Side-chain swaps in an antibody Fv against a putative zinc ribbon protein

A helical methionine stands out in this site, touched by all three heavy-chain CDR loops of the starting antibody Fv. It belongs to the target, a bacterial putative zinc ribbon domain-containing protein. All structures and outcomes here are computed, and none has been tested experimentally.

Target sequence: MDFCQSCGMPLENPGDHGTGSDGGIDNDYWCHCLVAGRFTEPDITMEEMIDKVVGYMENHADIPKGQARPMLVTFMPTLKRWKGEGYFPPTLKHKN

Starting Fv: VH: QVQLQESGPGLVKPSETLSLTCTVSGGRVIWNIWSWIRQPPGKGLEWIGYILLEDITNYNPSLRSRVTISVDTSKNQFSLKLSSVTAADTAVYYCARLLLNDYGRASYLDIWGQGTMVTVSS VL: DIQMTQSPSSLSASVGDRVTITCQASQDIDSVVNWYQQKPGKAPKLLIYDVSNLHTGVPSRFSGSGSGTDFTFTISSLQPEDIATYYCQQVNDEGSTFGLGTKVDIK

The predicted pose of the binder on its target:
Amino acid sequence: MDFCQSCGMPLENPGDHGTGSDGGIDNDYWCHCLVAGRFTEPDITMEEMIDKVVGYMENHADIPKGQARPMLVTFMPTLKRWKGEGYFPPTLKHKN
Amino acid sequence: QVQLQESGPGLVKPSETLSLTCTVSGGRVIWNIWSWIRQPPGKGLEWIGYILLEDITNYNPSLRSRVTISVDTSKNQFSLKLSSVTAADTAVYYCARLLLNDYGRASYLDIWGQGTMVTVSS
Amino acid sequence: DIQMTQSPSSLSASVGDRVTITCQASQDIDSVVNWYQQKPGKAPKLLIYDVSNLHTGVPSRFSGSGSGTDFTFTISSLQPEDIATYYCQQVNDEGSTFGLGTKVDIK
């Protein structure tokens, strides 16, 4: 199971994946987080992302009462976007 | 009404790997923290370890070199592997759900499986 | 490594008696302490979490208290269905340790 490296949402179906700069399916990011190789919310902070995802999870996931925020506070910093890795296209070559 | 059920071989030979699966029903295996606990016959409880998705793991130091806990989201299951077993590993094995406190620290086990007896014997 | 010294190891009391079980941690750290009940042949069941919080559906005769290294679990009025072994559990960032258990019987 893949998880969006920006928001932590599960990528259960092919349609859940975002798109890279080449228009192909991206393996790391959700379709609402990465479009054509660009973050849909490039200026959002990790704390703001946690708030947003807590709201979504409480409405759409079977998460025990009060568990979403503590879990995301633990999990979110481990994702590529928030470790400073960001997005790299699958075929990106290193610039000189 | 999340429910947990352990499954796996009840008998394992010494030096081999004990392998157990916990099936999650009435809920999803993702976005939860899963733990394994064991209890030797007539003795107390021993925590084995837990896993948060993306392989964030924490294992009992006395077992760490032999333990792997993993998640299979496609089957809605999580598992325990304990390598190089001896008679000392004979126990009832429980799977359980671990909840965090308000500060994001591992805190308590609110839902337990029924337990499965594993005997290590020739 | 934190050890939880639970006492007594066993006790017998009459229906209606107040029962007290203690756990002492080997060091005073920022630890979570929980209490579980295990009836014969059954999986453990959570009663008290984070020292003093009663888990949903647990009768109010069960309570917990404590701080530092000393933690207490109390049954205010022992009932026949309370025959069980009780375990304390400490949880911190490095892992978890259970006490050895207290077997509670009715006289």
């Amino acid at each position: 199971m893949d998880f969006c490296q920006s928001c932590g949402m599960p990528l259960e179906n092919p349609g859940d994946h975002g798109t890279g700069s080449d228009g192909g399916i991206d393996n790391d990011y959700w379709c609402h987080c990465l479009v054509a190789g660009r973050f849909t919310e490039p200026d959002i902070t990790m704390e703001e992302m946690i708030d947003k995802v807590v709201g979504y999870m409480e409405n759409h996931a079977d998460i025990p009462k009060g568990q979403a925020r503590p879990m995301l506070v633990t999990f979110m910093p481990t994702l590529k976007r928030w470790k400073g890795e960001g997005y790299f296209p699958p075929t990106l070559k290193h610039k000189n | 009404q999340v429910q947990l059920q352990e499954s796996g071989p009840g008998l394992v030979k010494p030096s081999e790997t004990l392998s157990l699966t916990c099936t999650v029903s009435g809920g999803r295996v993702i976005w939860n923290i899963w733990s394994w606990i064991r209890q030797p016959p007539g003795k107390g409880l021993e925590w084995i370890g837990y896993i948060l998705l993306e392989d964030i793991t924490n294992y009992n130091p006395s077992l760490r070199s032999r333990v792997t806990i993993s998640v299979d989201t496609s089957k809605n299951q999580f598992s325990l592997k304990l390598s190089s077993v001896t008679a000392a590993d004979t126990a009832v094995y429980y799977c359980a759900r671990l909840l965090l406190n308000d500060y994001g620290r591992a805190s308590y086990l609110d839902i337990w499986g029924q337990g499965t007896m594993v005997t290590v014997s020739s | 490594d934190i050890q939880m010294t639970q006492s007594p190891s066993s006790l017998s009391a009459s229906v209606g008696d107040r029962v007290t079980i203690t756990c002492q941690a080997s060091q005073d750290i920022d630890s979570v302490v929980n209490w579980y009940q295990q009836k014969p042949g059954k999986a453990p069941k959570l009663l008290i979490y984070d020292v003093s919080n009663l888990h949903t559906g647990v009768p109010s005769r069960f309570s917990g208290s404590g701080s530092g290294t000393d933690f207490t679990f109390t049954i205010s009025s022992l009932q026949p269905e309370d025959i069980a072994t009780y375990y304390c559990q400490q949880v911190n960032d490095e892992g978890s340790t259970f006490g050895l258990g207290t077997k509670v019987d009715i006289k």

Numbering runs sequentially along each chain. Antibody residues are labeled heavy or light; all others are the target's. The methionine, Met71, lies in a helical patch with Gln67, Pro70, Thr74 and Phe75, flanked by loops carrying Met1, Phe3, Pro10 and Pro64. Each design is built from, and compared with, the best design so far.

The first design combines heavy Ile30Leu in CDR-H1 with heavy Leu99Trp in CDR-H3. The isoleucine touches Phe3 and Pro10, and the old leucine Pro64 and Gln67. The pair is predicted to strengthen binding and is carried forward. Heavy Leu30 retains only Phe3, while heavy Trp99 keeps its predecessor's partners, perhaps covering them better with its broad ring. The gain comes even though heavy Arg28 trades its salt bridge with Glu12 for contact with Asp62.

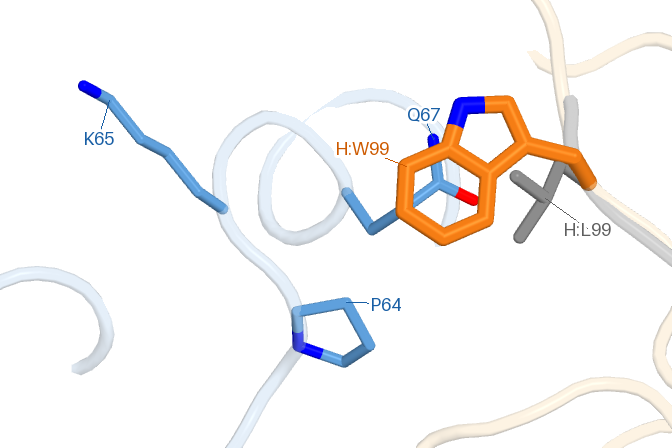
Heavy Leu99Trp beside target Pro64 and Gln67, with the old side chain gray, the new one orange and target residues blue. Each close-up shows one of several predicted models, with close polar atoms joined by dashes; the text counts only contacts that most of the models share.

Heavy Leu53Met and Asp55Arg alter CDR-H2, where the leucine rests against Phe3 and Phe75 and the aspartate grazes His94. The calculation favors them, and both are kept. In a shifted pose, heavy Met53 adds Met71, and heavy Arg55 lies against both phenylalanines while hydrogen bonding to the Met1 backbone. Long, flexible side chains plausibly suit this aromatic patch. The Glu12 salt bridge and the contact of heavy Leu30 with Pro10 also return.

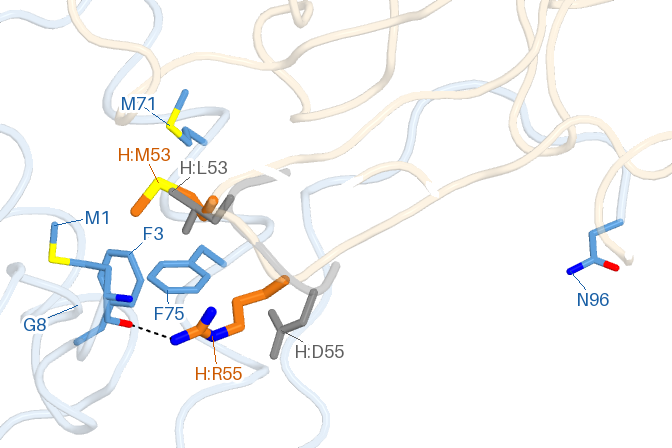
Heavy Leu53Met and Asp55Arg near target Met1, Phe3, Met71 and Phe75.

In CDR-H1, heavy Trp31Met replaces a ring touching Pro10, Met57 and Ile63, and heavy Ile33His replaces a neighbor of Met71. This design is a much poorer predicted binder. It yields no reliable pose, so its contacts cannot be read. Losing a large hydrophobic ring and placing a polar one beside Met71 could each contribute.

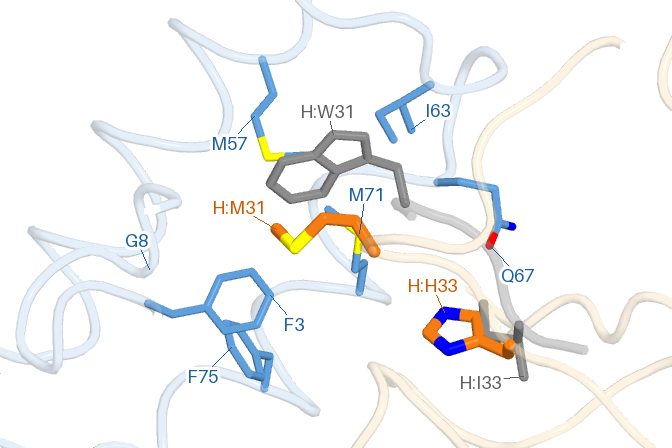
Heavy Trp31Met and Ile33His with target Met57, Ile63 and Met71.

Heavy Arg97Pro, at the base of CDR-H3, comes with light Asp30Ser in CDR-L1. The arginine only brushes Pro64, and the aspartate has no consistent partner. The swaps are predicted to be severely damaging. Neither new residue engages the target, and heavy Asn32 loses Pro64. The contacts explain little, though proline may distort the loop by restricting its backbone.

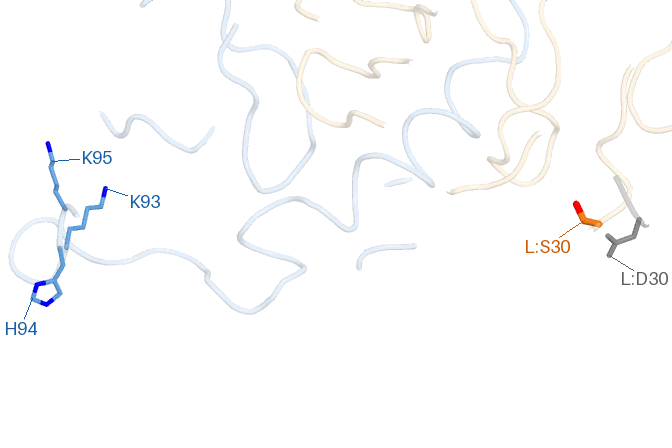
Light Asp30Ser with target Lys93, His94 and Lys95.

Heavy Arg55Tyr changes the residue spanning Met1, Phe3 and Phe75, and light Asp93Glu changes a CDR-L3 residue without steady contact. Together they are expected to hurt. The tyrosine keeps Phe75 and hydrogen bonds to Thr78 but gives up Met1 and Phe3, while the glutamate remains unengaged. Arginine's reach to the target's N-terminus seems worth more than the new bond.

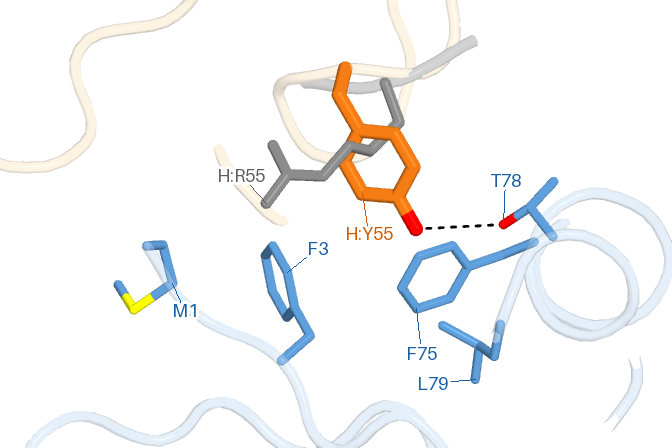
Heavy Arg55Tyr among target Met1, Phe3, Phe75 and Thr78.

Next come heavy Ile33Val, at a residue touching Met71, and heavy Asn101Thr and Asp102Glu, at CDR-H3 residues that skim Pro70. The combination is predicted to be advantageous and becomes the best design so far. The valine still touches Met71, and the other two still skim Pro70. These unchanged contacts do not explain the gain, which cannot be assigned to any one swap.

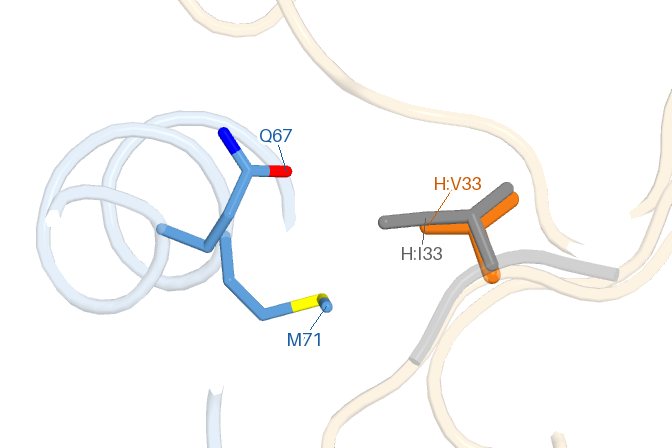
Heavy Ile33Val beside target Gln67 and Met71.

Heavy Arg28Lys alters the CDR-H1 salt-bridge partner of Glu12, alongside light Ser31Gly and Asn92Thr, whose original residues have no lasting target contact. The set is predicted to be tolerated, with little change, and is not retained. The lysine lies against Asp62 instead of pairing with Glu12, and the light positions stay uninvolved. The salt bridge therefore appears dispensable.

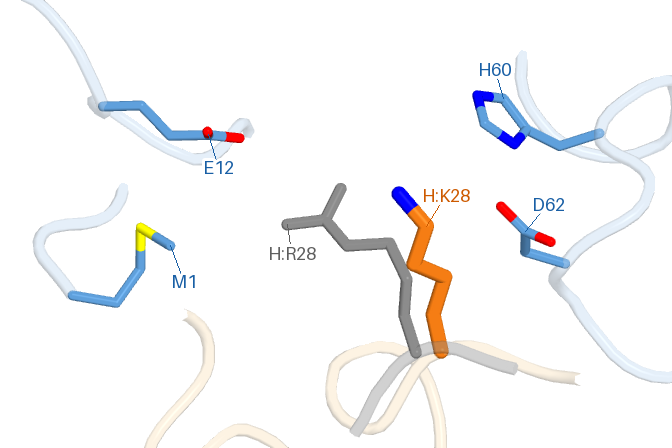
Heavy Arg28Lys near target Glu12 and Asp62.

Heavy Arg28Asn changes the same Glu12 partner, while heavy Trp31Gly removes the ring lying against Pro10, Met57 and Ile63. Predicted binding weakens sharply. The asparagine meets Asp62, and the glycine only grazes Ile63, Pro64 and Met71. As the pose moves, heavy Leu30 loses Phe3 and Pro10, and heavy Ile56 loses Thr74. The missing ring is the likelier cause, since the salt bridge has been lost before without harm.

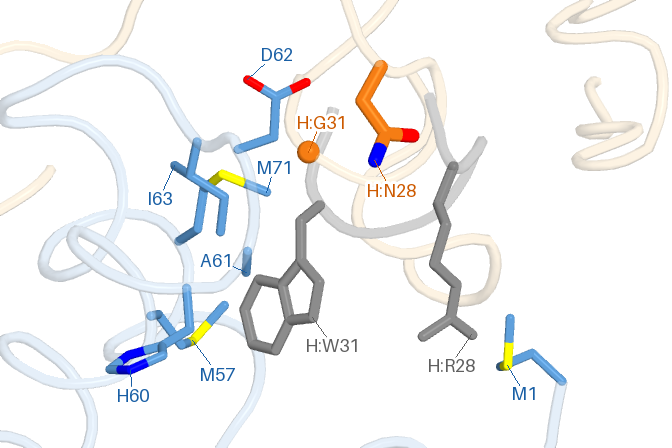
Heavy Trp31Gly and Arg28Asn with target Met57, Asp62, Ile63 and Met71.

Heavy Leu30Pro replaces a residue touching Phe3 and Pro10, and heavy Gly104Ile replaces a CDR-H3 glycine with a backbone hydrogen bond to Thr74. The calculation strongly disfavors the pair. The proline contacts only Met1, and the isoleucine merely brushes Thr74, without the bond. Both restrict the backbone, and the close approach to Thr74 may depend on glycine's small size.

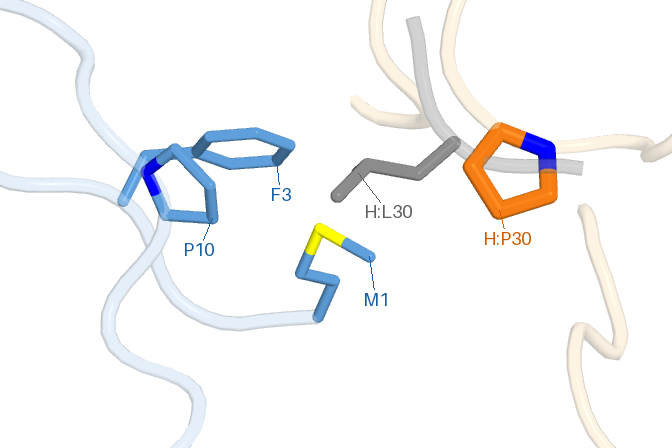
Heavy Leu30Pro near target Met1, Phe3 and Pro10.

Another design joins heavy Arg28His, Asn32Leu and Leu52Tyr. The arginine pairs with Glu12, the CDR-H1 asparagine lightly touches Asp62, Pro64 and Met71, and the CDR-H2 leucine sits against Met71 and Thr74. These swaps are expected to hurt badly. The histidine finds no steady partner, heavy Leu32 contacts Pro64, and the tyrosine keeps Met71 and Thr74, hydrogen bonding to the latter. Heavy Ile56 loses Thr78, hinting that the bulkier ring displaces CDR-H2, although no swap is isolated.

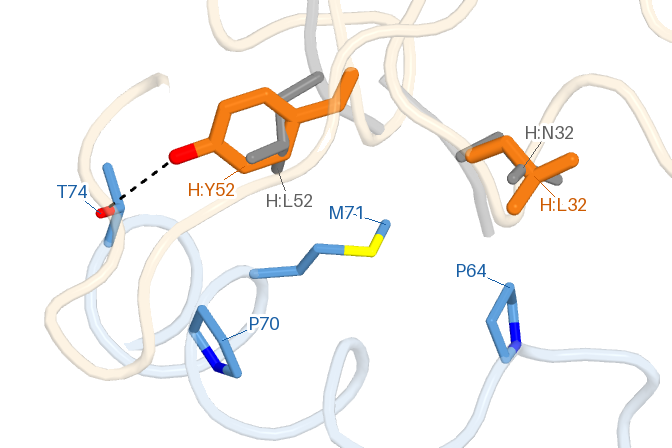
Heavy Leu52Tyr and Asn32Leu with target Pro64, Met71 and Thr74.

Within CDR-H3, heavy Leu100Val is paired with Tyr103Phe. The leucine touches Pro70 and Met71 and bonds through its backbone to Gln67; the tyrosine grazes Val73. The result is a poorer predicted binder. The valine keeps Gln67 and Pro70 but not Met71, and the phenylalanine meets Arg69. The pose shifts and heavy Gly104 loses its bond to Thr74, suggesting that the loop sits less well on the helix.

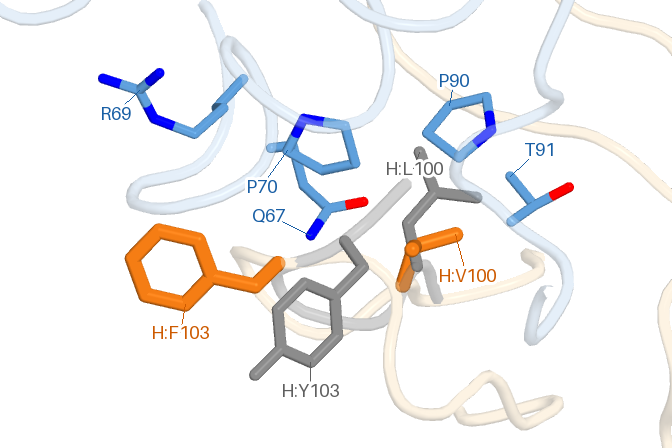
Heavy Leu100Val and Tyr103Phe with target Gln67, Arg69 and Pro70.

Heavy Arg28Lys, Leu30Tyr and Arg97Lys replace, respectively, the partner of Glu12, the neighbor of Phe3 and Pro10, and a marginal contact with Pro64. They are predicted to weaken binding. Neither lysine holds a contact, and the tyrosine only skims Met1. The altered pose gains Tyr56 and Leu72, but heavy Leu52 loses Met71, heavy Met53 loses Phe3, and heavy Glu54 loses its bond to Met1. Tyrosine may fit poorly in the space the leucine fills.

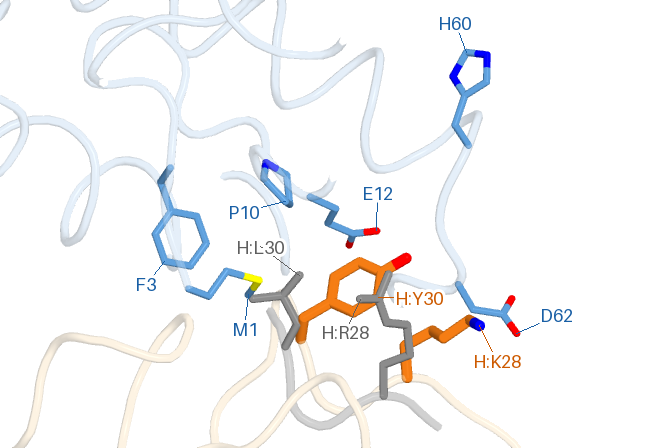
Heavy Leu30Tyr and Arg28Lys near target Met1, Phe3, Pro10 and Glu12.

Heavy Leu52Arg and Leu100Ala change two leucines flanking Met71, the first also touching Thr74 and the second Gln67 and Pro70. The design is predicted to bind far more weakly. The arginine keeps both partners and hydrogen bonds to Thr74, while the alanine keeps Gln67 and Pro70 but loses Met71. The pose shifts, and the bond from heavy Gly104 to Thr74 disappears. Added charge and reduced hydrophobic cover around Met71 may both be costly.

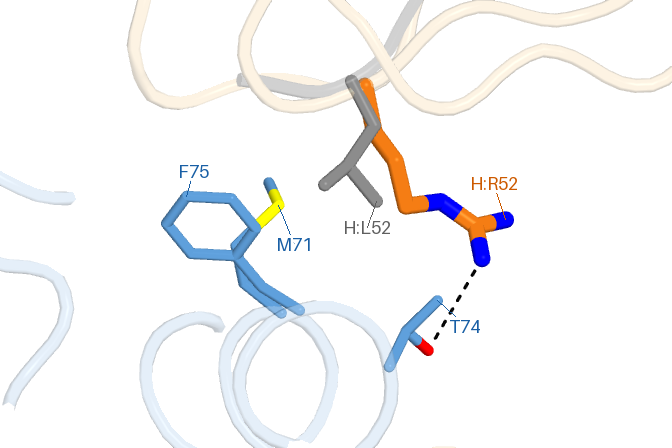
Heavy Leu52Arg beside target Met71, Thr74 and Phe75.

Heavy Arg28Ile replaces the Glu12 partner, and heavy Glu54Phe replaces a CDR-H2 residue that touches Met1 and Phe3 and hydrogen bonds to the Met1 backbone. The swaps are predicted to be highly damaging. The isoleucine lies against Asp62, and the phenylalanine keeps both neighbors but not the bond. Heavy Leu30 and Trp31 lose Pro10, and heavy Arg55 loses Phe75. The polar link to Met1 may help position both loops.

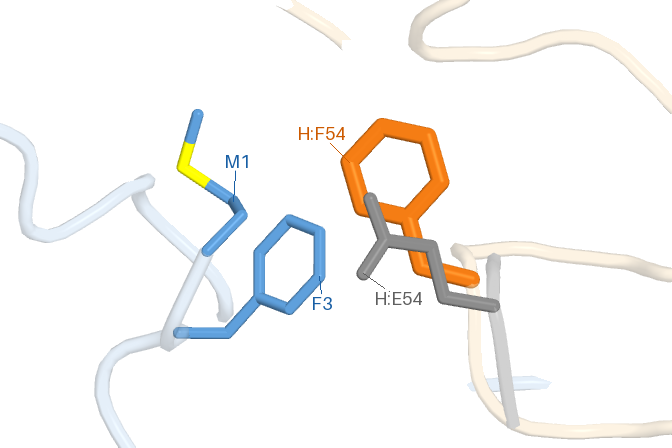
Heavy Glu54Phe beside target Met1 and Phe3.

Heavy Leu52Arg is also combined with Leu100Ile, again replacing the leucines that meet Met71 from the Thr74 and Pro70 sides. This pair is heavily disfavored by the calculation. The isoleucine preserves its predecessor's contacts, and the arginine touches Met71 and bonds to Thr74. However, heavy Ile56 and Gly104 lose Thr74, and heavy Arg55 loses its bond to Met1. Arginine, shared with the earlier pairing, is the likelier cause, although every swap of heavy Leu100 also coincides with losing the heavy Gly104 bond.

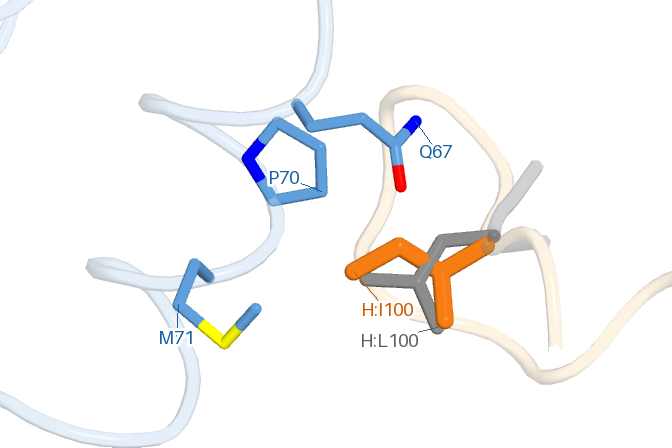
Heavy Leu100Ile with target Gln67, Pro70 and Met71.

The best design overall carries heavy Ile30Leu, Ile33Val, Leu53Met, Asp55Arg, Leu99Trp, Asn101Thr and Asp102Glu. It is a far better predicted binder than the starting Fv, and its interface is modeled with moderate confidence.

Its sequences are: VH: QVQLQESGPGLVKPSETLSLTCTVSGGRVLWNVWSWIRQPPGKGLEWIGYILMERITNYNPSLRSRVTISVDTSKNQFSLKLSSVTAADTAVYYCARLWLTEYGRASYLDIWGQGTMVTVSS VL: DIQMTQSPSSLSASVGDRVTITCQASQDIDSVVNWYQQKPGKAPKLLIYDVSNLHTGVPSRFSGSGSGTDFTFTISSLQPEDIATYYCQQVNDEGSTFGLGTKVDIK

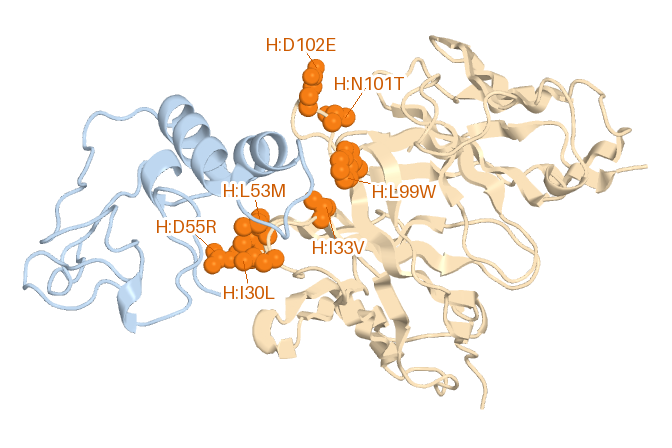
The whole final complex, with the target pale blue, the Fv pale orange and side chains that differ from the start as orange spheres.

The predictions favor a largely hydrophobic heavy-chain interface, though they judge swaps only in combination. Around Met71, they favor heavy Val33, Leu52, Met53 and Leu100, with heavy Ile56 covering Thr74, Phe75 and Thr78. They favor large rings at heavy Trp31, against Pro10, Met57 and Ile63, and at heavy Trp99, against Pro64 and Gln67. Phe3 and Pro10 suit a medium aliphatic residue such as heavy Leu30. Polar links come from heavy Glu54 and Arg55 to the Met1 backbone, and from the backbones of heavy Leu100 and Gly104 to Gln67 and Thr74; the Glu12 salt bridge appears optional. The predictions disfavor designs that shrink heavy Trp31 or Leu100, put bulky polar residues at heavy 52, introduce aromatics at heavy 30, 54 or 55, or restrict the backbone at heavy 30, 97 or 104.